The target is a FeoA domain protein from the Terrabacteria group.

Target sequence: MEQKSVYDMDIGEKGVISDLLNFDIKTRHRFLDLGIAPQSKITLLNRVNFKHLYLIEVDDVEFCIRKVDAKNVIVTIE

Starting antibody Fv, numbered sequentially along each chain: VH: QVQLVQSGAEVKKPGASVKVSCKASGYTFTDRTMHWVRQAPGQGLEWMGRIQPKKGTTKYAPRLQDRVTMTRDTSTSTVYMELSSLRSEDTAVYYCASFRRPLAYWGQGTTVTVSS VL: DVVMTQSPLSLPVTLGQPASISCKSSQSSSDDINSHLLNWFQQRPGQSPRRLIYQLSKRAPGVPDRFSGSGSGTDFTLKISRVEAEDVGVYYCLQPFDTLDLFGQGTRLEIK

Backbone model:
């Protein structure tokens, strides 16, 4: 199974979040509180604002995250 | 086809509780979050909270957090919203809704009347 | 506390004329980016609400192309290029803000 960051996913690609270890502690806790967490299902829905923003769905909840954060959400592709 | 069918109208006294049910069909119940939204007479929509049925995890609007409880029964594909310590201001139509992309599905609404 | 404020609250429009409805967040989300998740709902008299627009600017299936959504930051707009009689109703914006979902107070569109 392939691993990549959300930044590297194709639109419509699905996977399972494997880790958030590259985030600083504050950002990691915030993402965990939002439900953006290991073992959650994730889909890349779109890239907007000249690819600075990434629209994702995590366990059927939609989020918009910045490119710098998308590089740190690590996903095992299904 | 997706259907959300809610329990019937209720009349309550101040200080009582009400529990509204919402039975889902036409999709895998545990795959989609269910929202509760209410609308007082002549007023706008107020988001009350959501429940993810697979895990049972909830998030409530801060204004209601101390009085609202959402639960589910996966065996009957049913979500429940309970509002306690009712006041006359809680008189409203209560909707369950699924915000599945690209559409949204709404229950038919449940009228709750709180009168002294 | 964050609020979504719509203007105008009441919008009388002549048939066939354009209409524009504003929705404004009192502050940006903690990530300053949830504007791309903005929704618009329509509630016709006596009916449950229905989605018109999702992800800021995408029309839901069955929604006529005379409806368009736009915006950025804290400021959002729903436009109806040519109002028809069936457009009578109340329009609500809905924005995810961190872990919450926030409705605007609604804009009532009427034919004058």
């Amino acid at each position: 199974m392939e691993q990549k960051s959300v930044y590297d996913m194709d639109i419509g690609e699905k996977g399972v979040i494997s880790d958030l270890l590259n985030f600083d502690i504050k950002t990691r806790h915030r993402f965990l509180d939002l439900g953006i967490a290991p073992q959650s299902k994730i889909t890349l829905l779109n890239r907007v604002n000249f690819k600075h923003l990434y629209l994702i769905e995590v366990d059927d909840v939609e989020f918009c995250i910045r490119k710098v954060d998308a590089k740190n959400v690590i996903v095992t592709i299904e | 086809q997706v259907q959300l069918v809610q329990s019937g109208a209720e009349v309550k006294k101040p200080g009582a509780s009400v529990k509204v049910s919402c039975k889902a069909s036409g999709y895998t119940f545990t795959d989609r979050t269910m929202h509760w939204v209410r609308q007082a007479p002549g007023q706008g929509l107020e988001w009350m909270g959501r429940i993810q049925p697979k895990k049972g995890t909830t998030k409530y609007a801060p204004r209601l957090q101390d009085r609202v409880t959402m639960t589910r029964d996966t065996s009957t594909s049913t979500v429940y919203m309970e509002l306690s310590s009712l006041r006359s201001e809680d008189t409203a139509v209560y909707y369950c809704a699924s915000f599945r992309r690209p559409l949204a599905y709404w229950g038919q609404g449940t009228t709750v009347t709180v009168s002294s | 506390d964050v609020v979504m404020t719509q203007s105008p609250l009441s919008l009388p429009v002549t048939l066939g004329q354009p209409a524009s409805i504003s929705c404004k967040s009192s502050q940006s989300s903690s990530d300053d980016i949830n504007s791309h998740l903005l929704n618009w709902f329509q509630q016709r008299p006596g009916q449950s609400p229905r989605r018109l627009i999702y992800q800021l600017s995408k029309r839901a299936p069955g929604v006529p192309d005379r409806f368009s959504g736009s915006g950025s930051g804290t400021d959002f707009t729903l436009k109806i290029s040519r109002v028809e009689a069936e457009d009578v109703g109340v329009y609500y914006c809905l924005q995810p803000f961190d872990t919450l979902d926030l409705f605007g107070q609604g804009t009532r569109l009427e034919i004058k």

All structures and binding effects here are predictions, and none of these antibodies has been made or tested.

## Trial 1: light-chain S30G

Replacing light-chain S30 with glycine leaves computed binding about level, so the starting design remains the running best. Neither residue holds a steady contact with the target from this CDR-L1 position. Neighbouring light-chain D31 gains a salt bridge to target R66, with no evident benefit.

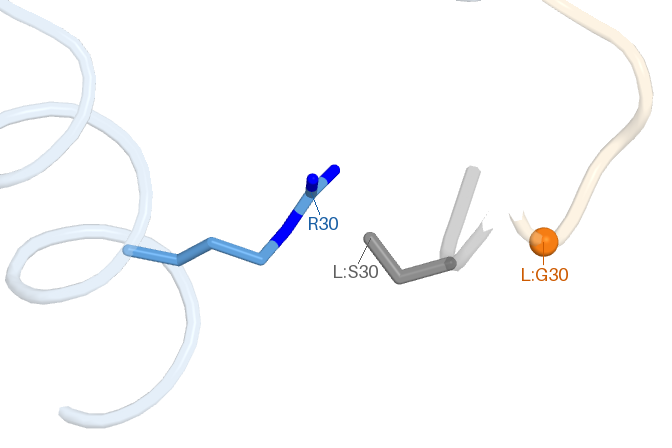
Light-chain S30G near target R30, with the old side chain gray, the new one orange and target residues blue. These views use one predicted model apiece and draw its polar contacts as dashes; the description keeps to bonds found in a majority of the models.

## Trial 2: heavy-chain R32Y

With heavy-chain R32Y in CDR-H1, the design ranks about the same and is set aside. Tyrosine rests against target D60 as arginine does, and heavy-chain Q52 settles against target D59. A positive charge at this position appears dispensable in the starting design.

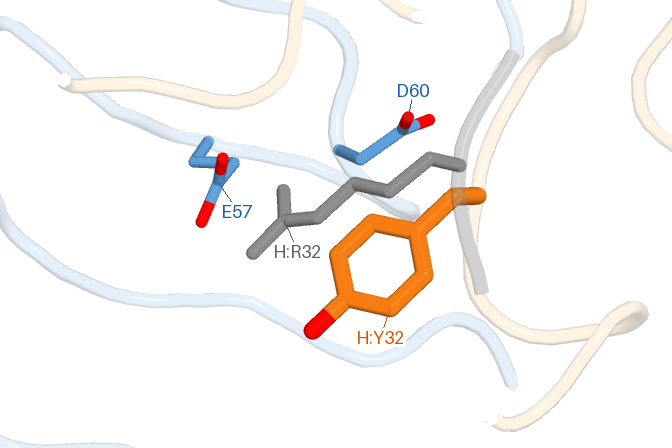
Heavy-chain R32Y with target E57 and D60.

## Trial 3: light-chain I33R and Q55K

Light-chain I33R and Q55K together rank worse and are dropped. In the running best, light-chain I33 lies against target L53, C64, I65 and R66, while light-chain Q55 in CDR-L2 grazes target L45, L55 and E62. The variant cannot be placed reliably on the target. Two added charges may suit this largely nonpolar surface poorly, though neither is tested alone.

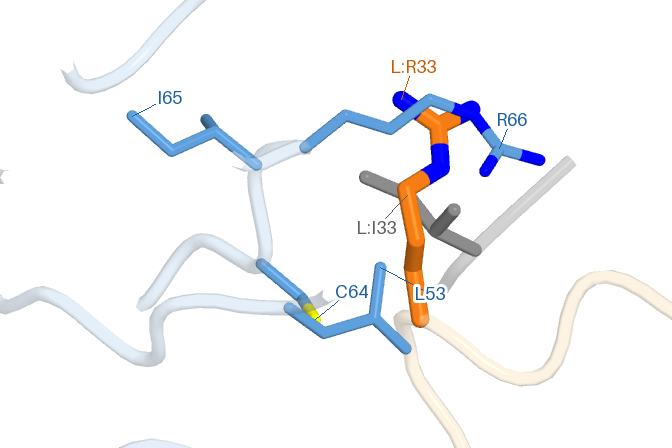
Light-chain I33R with target L53, C64, I65 and R66.

## Trial 4: light-chain D31E and L37F

Computed binding goes down with light-chain D31E and L37F, and neither is kept. Light-chain D31 has no stable contact, whereas light-chain L37 nestles among target L55, E62, F63 and C64. Phenylalanine may be too bulky for that spot, but the variant's placement is too uncertain to show it.

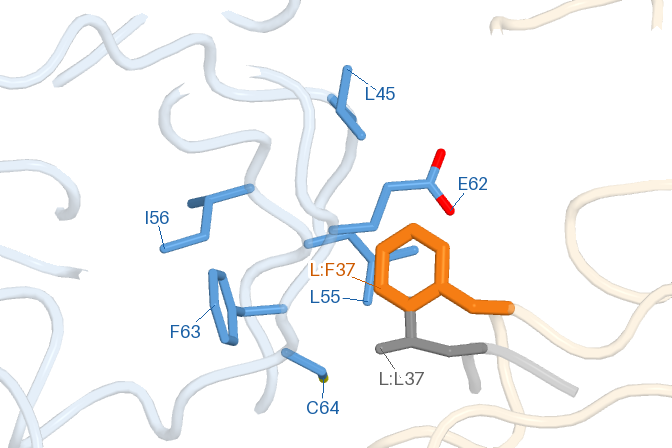
Light-chain L37F with target L55, E62, F63 and C64.

## Trial 5: heavy-chain D31L

Heavy-chain D31L makes little difference to the ranking and is not adopted. The aspartate brushes target D60, while leucine leans on target K41. Heavy-chain R32 gains a salt bridge to target D60, and heavy-chain T33 trades a hydrogen bond to that residue for one to the target D59 backbone. These shifts may simply offset one another.

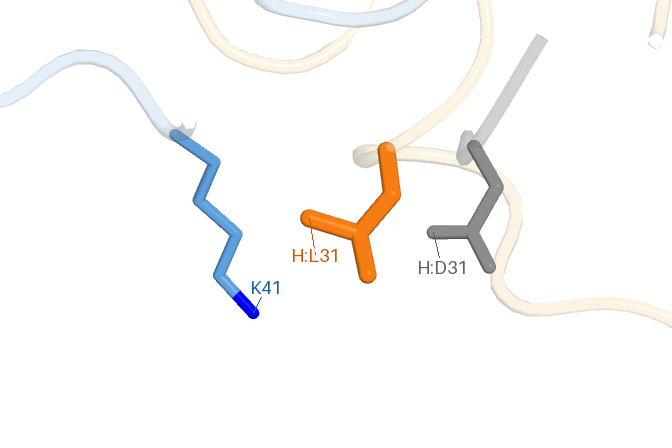
Heavy-chain D31L with target K41.

## Trial 6: light-chain Q55L

The replacement light-chain Q55L ranks level with the running best, which stays in place. Glutamine skims target L45, L55 and E62, and leucine skims only L45 and E62. The position is probably too peripheral for a nonpolar side chain to bury much surface.

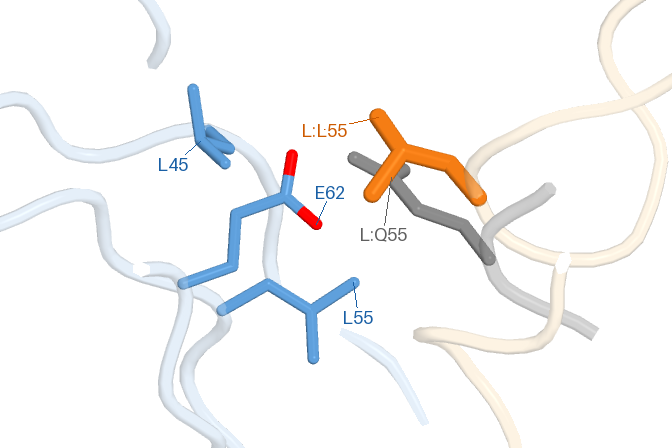
Light-chain Q55L with target L45, L55 and E62.

## Trial 7: light-chain S30K and L37H

Pairing light-chain S30K with L37H sends computed binding down, and both are discarded. No dependable model of the complex emerges. Light-chain S30 has no lasting contact to lose, so a polar ring in place of the leucine at target L55, E62, F63 and C64 is the likelier cause, although the lysine may contribute.

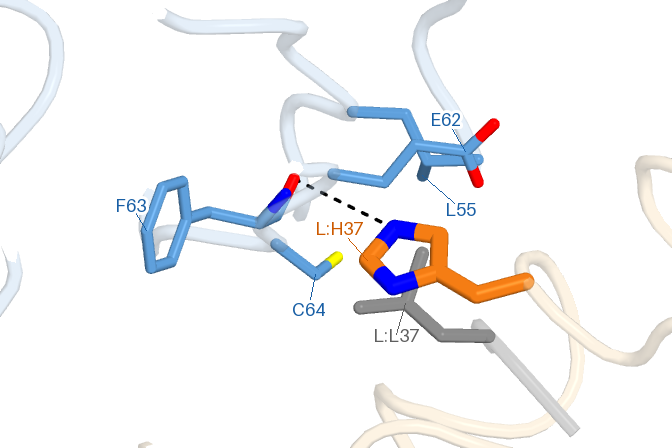
Light-chain L37H with target L55, E62, F63 and C64.

## Trial 8: heavy-chain T33N and light-chain S30E

With heavy-chain T33N and light-chain S30E, the design ranks better and becomes the running best. Asparagine keeps threonine's backbone hydrogen bond to target D60, and lies against that residue in place of a second hydrogen bond. Heavy-chain R32 gains a salt bridge to target D60, while light-chain D98 loses one to target R30. The new glutamate makes no steady contact. A closer fit around target D60 is plausible, but the two effects cannot be separated.

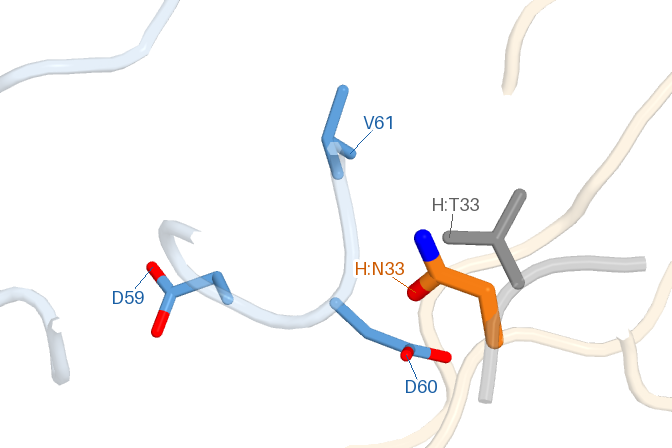
Heavy-chain T33N with target D59, D60 and V61.

## Trial 9: heavy-chain Q52N

Computed binding goes up with heavy-chain Q52N in CDR-H2, which is carried forward. Both amides make only glancing contact with target D59. However, heavy-chain K55 regains the salt bridge to target D59 seen in the starting design. The shorter side chain may help indirectly, by positioning the loop for that pairing.

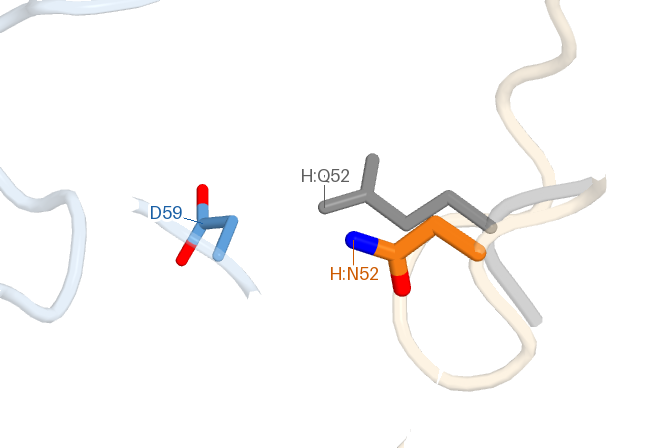
Heavy-chain Q52N with target D59.

## Trial 10: light-chain H36Y

Light-chain H36Y leaves the ranking essentially unchanged and is not taken up here. Histidine lies on target V48 and L55, and the larger tyrosine also reaches N49 and L53. Heavy-chain K55 adds a hydrogen bond to target S40. The extra contacts bring no clear predicted gain.

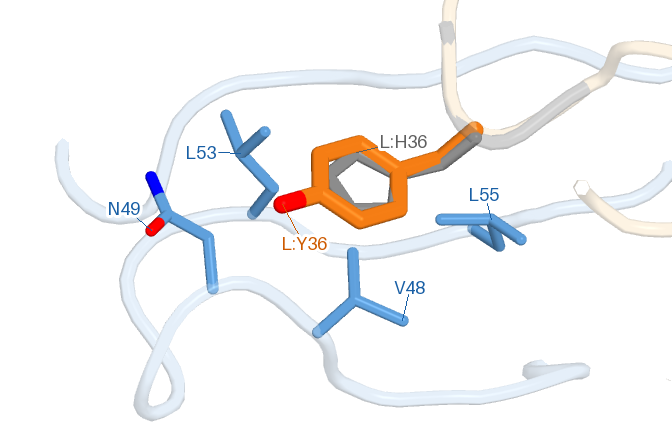
Light-chain H36Y with target V48, N49, L53 and L55.

## Trial 11: heavy-chain N33A and R100K

Heavy-chain N33A combined with R100K ranks worse, so the running best stands. By now heavy-chain N33 hydrogen-bonds to the backbone of target D59 and D60 and rests against D60. Alanine retains only the bond made by its own backbone. In CDR-H3, lysine grazes target E57 and D60, where arginine has no firm contact. Elsewhere, contacts with target S40 and L34 appear and one with F63 goes. Losing the amide's bonds is a reasonable, unisolated explanation.

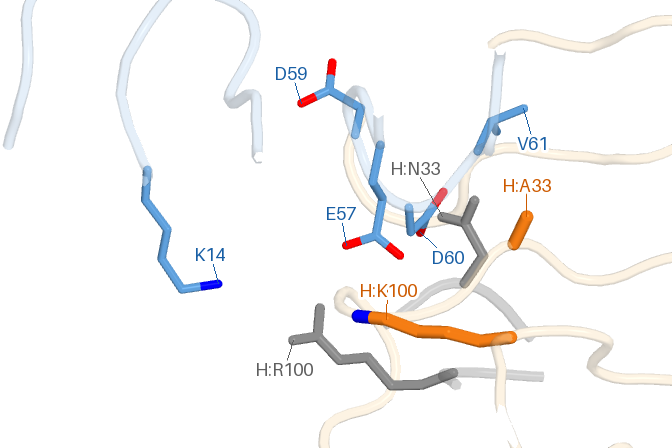
Heavy-chain N33A and R100K with target E57, D59, D60 and V61.

## Trial 12: heavy-chain R101P and light-chain D98L

Computed binding goes down when heavy-chain R101P accompanies light-chain D98L, and both are left behind. The CDR-H3 arginine lies across target L45 and E62 and forms salt bridges to E57 and E62. Proline keeps only a contact with target E62. Neither residue at light-chain 98 engages the target steadily, which points to the lost salt bridges as the probable cost.

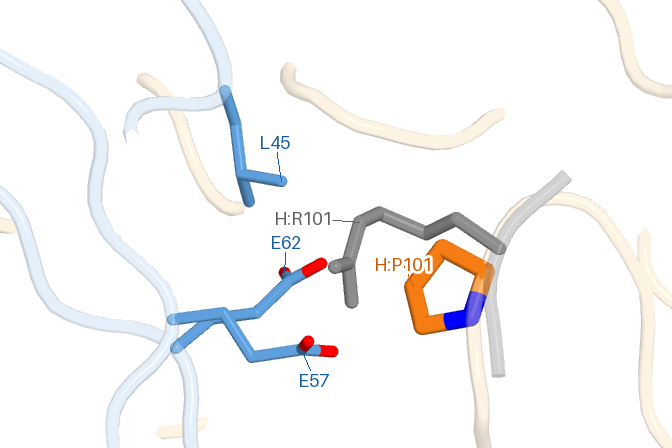
Heavy-chain R101P with target L45, E57 and E62.

## Trial 13: light-chain I33V and T99P

The light-chain pair I33V and T99P ranks worse and is not retained. Valine touches target L53, C64 and R66, whereas isoleucine in the running best touches only L53, so lost contacts there do not explain the result. In CDR-L3, proline gives up threonine's contact with target F63 and may also reshape the loop.

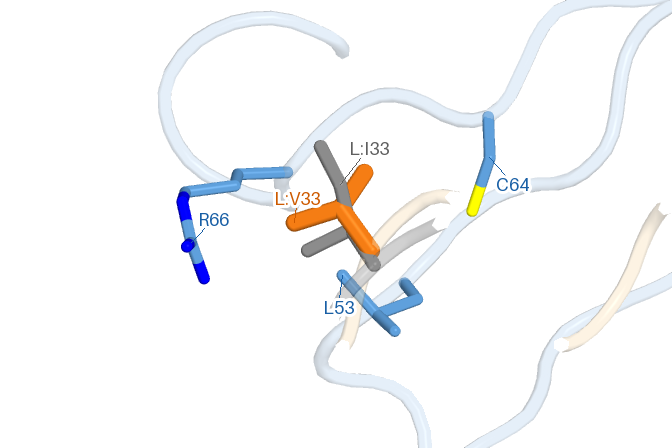
Light-chain I33V with target L53, C64 and R66.

## Trial 14: heavy-chain N52G

With heavy-chain N52G, computed binding goes down, and asparagine stays. The faint contact with target D59 disappears, along with the salt bridge from heavy-chain K55 to that residue. Together with trial 9, this suggests that asparagine supports the bridge better than either the longer glutamine or the flexible glycine.

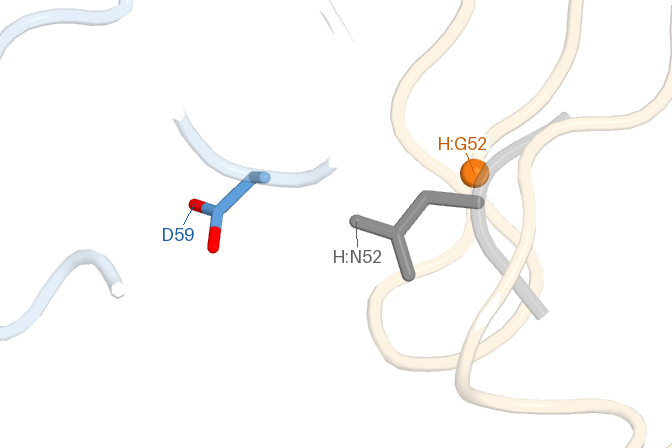
Heavy-chain N52G with target D59.

## Trial 15: light-chain H36Y and D98G

Light-chain H36Y together with D98G ranks better, giving a new running best. Tyrosine adds target L53 to histidine's contacts with V48 and L55. Glycine comes just within reach of target L34 and F63, where aspartate has no steady partner, and light-chain T99 leaves target F63. Since H36Y alone is neutral in the same background, the gain seems to need D98G, alone or in combination. Removing a charge beside nonpolar residues may be what helps.

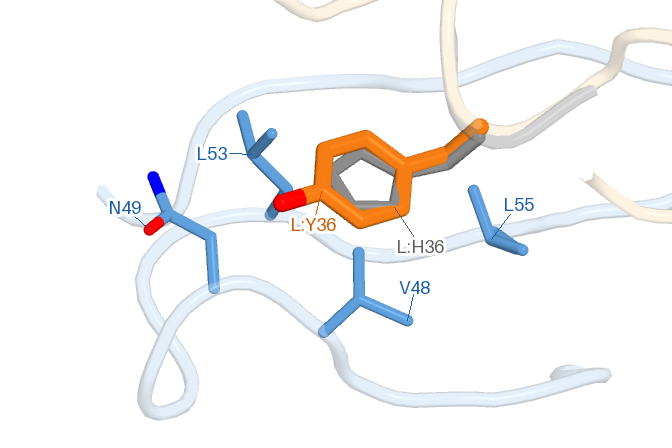
Light-chain H36Y with target V48, N49, L53 and L55.

## Trial 16: heavy-chain N33S and light-chain L37Q

The design carrying heavy-chain N33S and light-chain L37Q ranks far worse and is dropped. Serine still contacts target D60 but loses the hydrogen bonds to the target's backbone at D59 and D60. Glutamine bonds to the target E62 backbone and stays against F63 and C64, yet gives up target L55. Light-chain Q55 gains a hydrogen bond to target N46. The new polar bonds apparently cannot make up for the losses at the two sites.

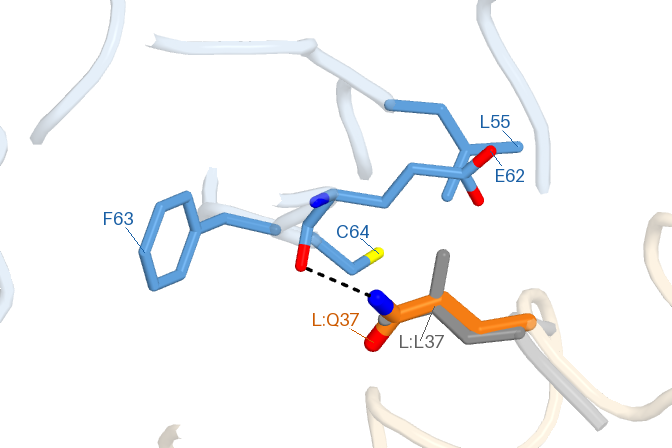
Light-chain L37Q with target L55, E62, F63 and C64.

## Trial 17: heavy-chain N33R and K55E

Heavy-chain N33R with K55E brings computed binding down, leaving the running best unchanged. Arginine keeps a bond to the target D59 backbone, adds a salt bridge to D60 and touches V61, which heavy-chain R50 no longer reaches. Glutamate loses lysine's salt bridge to target D59 and may be repelled by this acidic loop. Light-chain Y36 also loses target L55, so several changes could contribute.

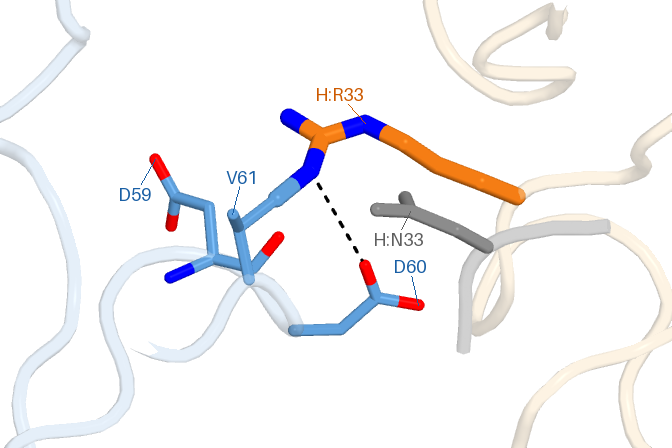
Heavy-chain N33R with target D59, D60 and V61.

## Trial 18: heavy-chain D31S and light-chain L37R

Computed binding goes down sharply with heavy-chain D31S and light-chain L37R, and neither is kept. Serine grazes target D60 just as aspartate does. Arginine bonds to the target E62 backbone and touches F63, but loses target L55 and C64, and light-chain Y36 also comes off target L55. Disrupted nonpolar packing is the likely cause.

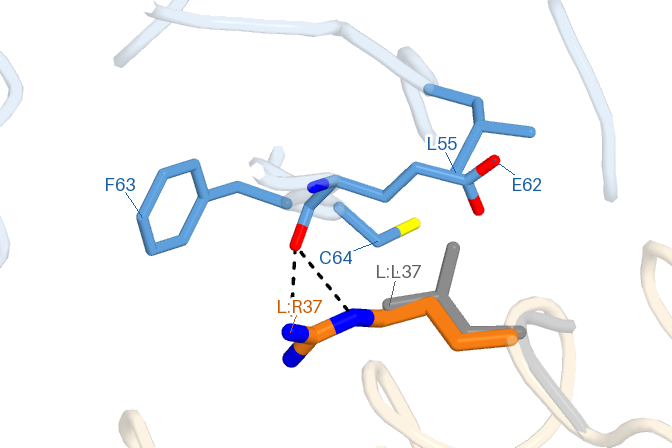
Light-chain L37R with target L55, E62, F63 and C64.

## What the predictions favor

The best design overall comes from trial 15 and carries heavy-chain T33N and Q52N with light-chain S30E, H36Y and D98G. It ranks far better than the start, and its predicted interface is moderately confident.

Final sequence: VH: QVQLVQSGAEVKKPGASVKVSCKASGYTFTDRNMHWVRQAPGQGLEWMGRINPKKGTTKYAPRLQDRVTMTRDTSTSTVYMELSSLRSEDTAVYYCASFRRPLAYWGQGTTVTVSS VL: DVVMTQSPLSLPVTLGQPASISCKSSQSSEDDINSYLLNWFQQRPGQSPRRLIYQLSKRAPGVPDRFSGSGSGTDFTLKISRVEAEDVGVYYCLQPFGTLDLFGQGTRLEIK

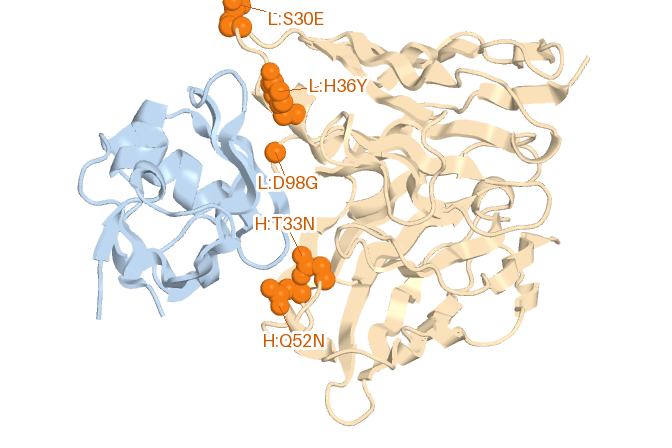
The final complex, with the target pale blue, the binder pale orange and side chains that differ from the start as orange spheres.

On the target's acidic patch, the predictions favor positive charges and short amides from the heavy chain. Heavy-chain R101 pairs with target E57 and E62, heavy-chain K55 with target D59, and heavy-chain R32, which seems less critical, with target E57 and D60. Asparagine suits heavy-chain 33, where it bonds to the target's loop backbone, and heavy-chain 52, where it appears to support the lysine.

On the target's strand surface around V48, L53, L55, F63 and C64, they favor nonpolar packing from light-chain I33, Y36 and L37. Every design that replaces that leucine ranks worse, far worse with glutamine or arginine, though each also carries a second replacement. Glycine is favored at light-chain 98, near target L34 and F63, at least alongside light-chain Y36.

The changes to avoid, on these predictions, are polar or bulky residues at light-chain 37, added charge over the nonpolar surface, trimming either heavy-chain asparagine, and removing the positive charge at heavy-chain 55 or 101.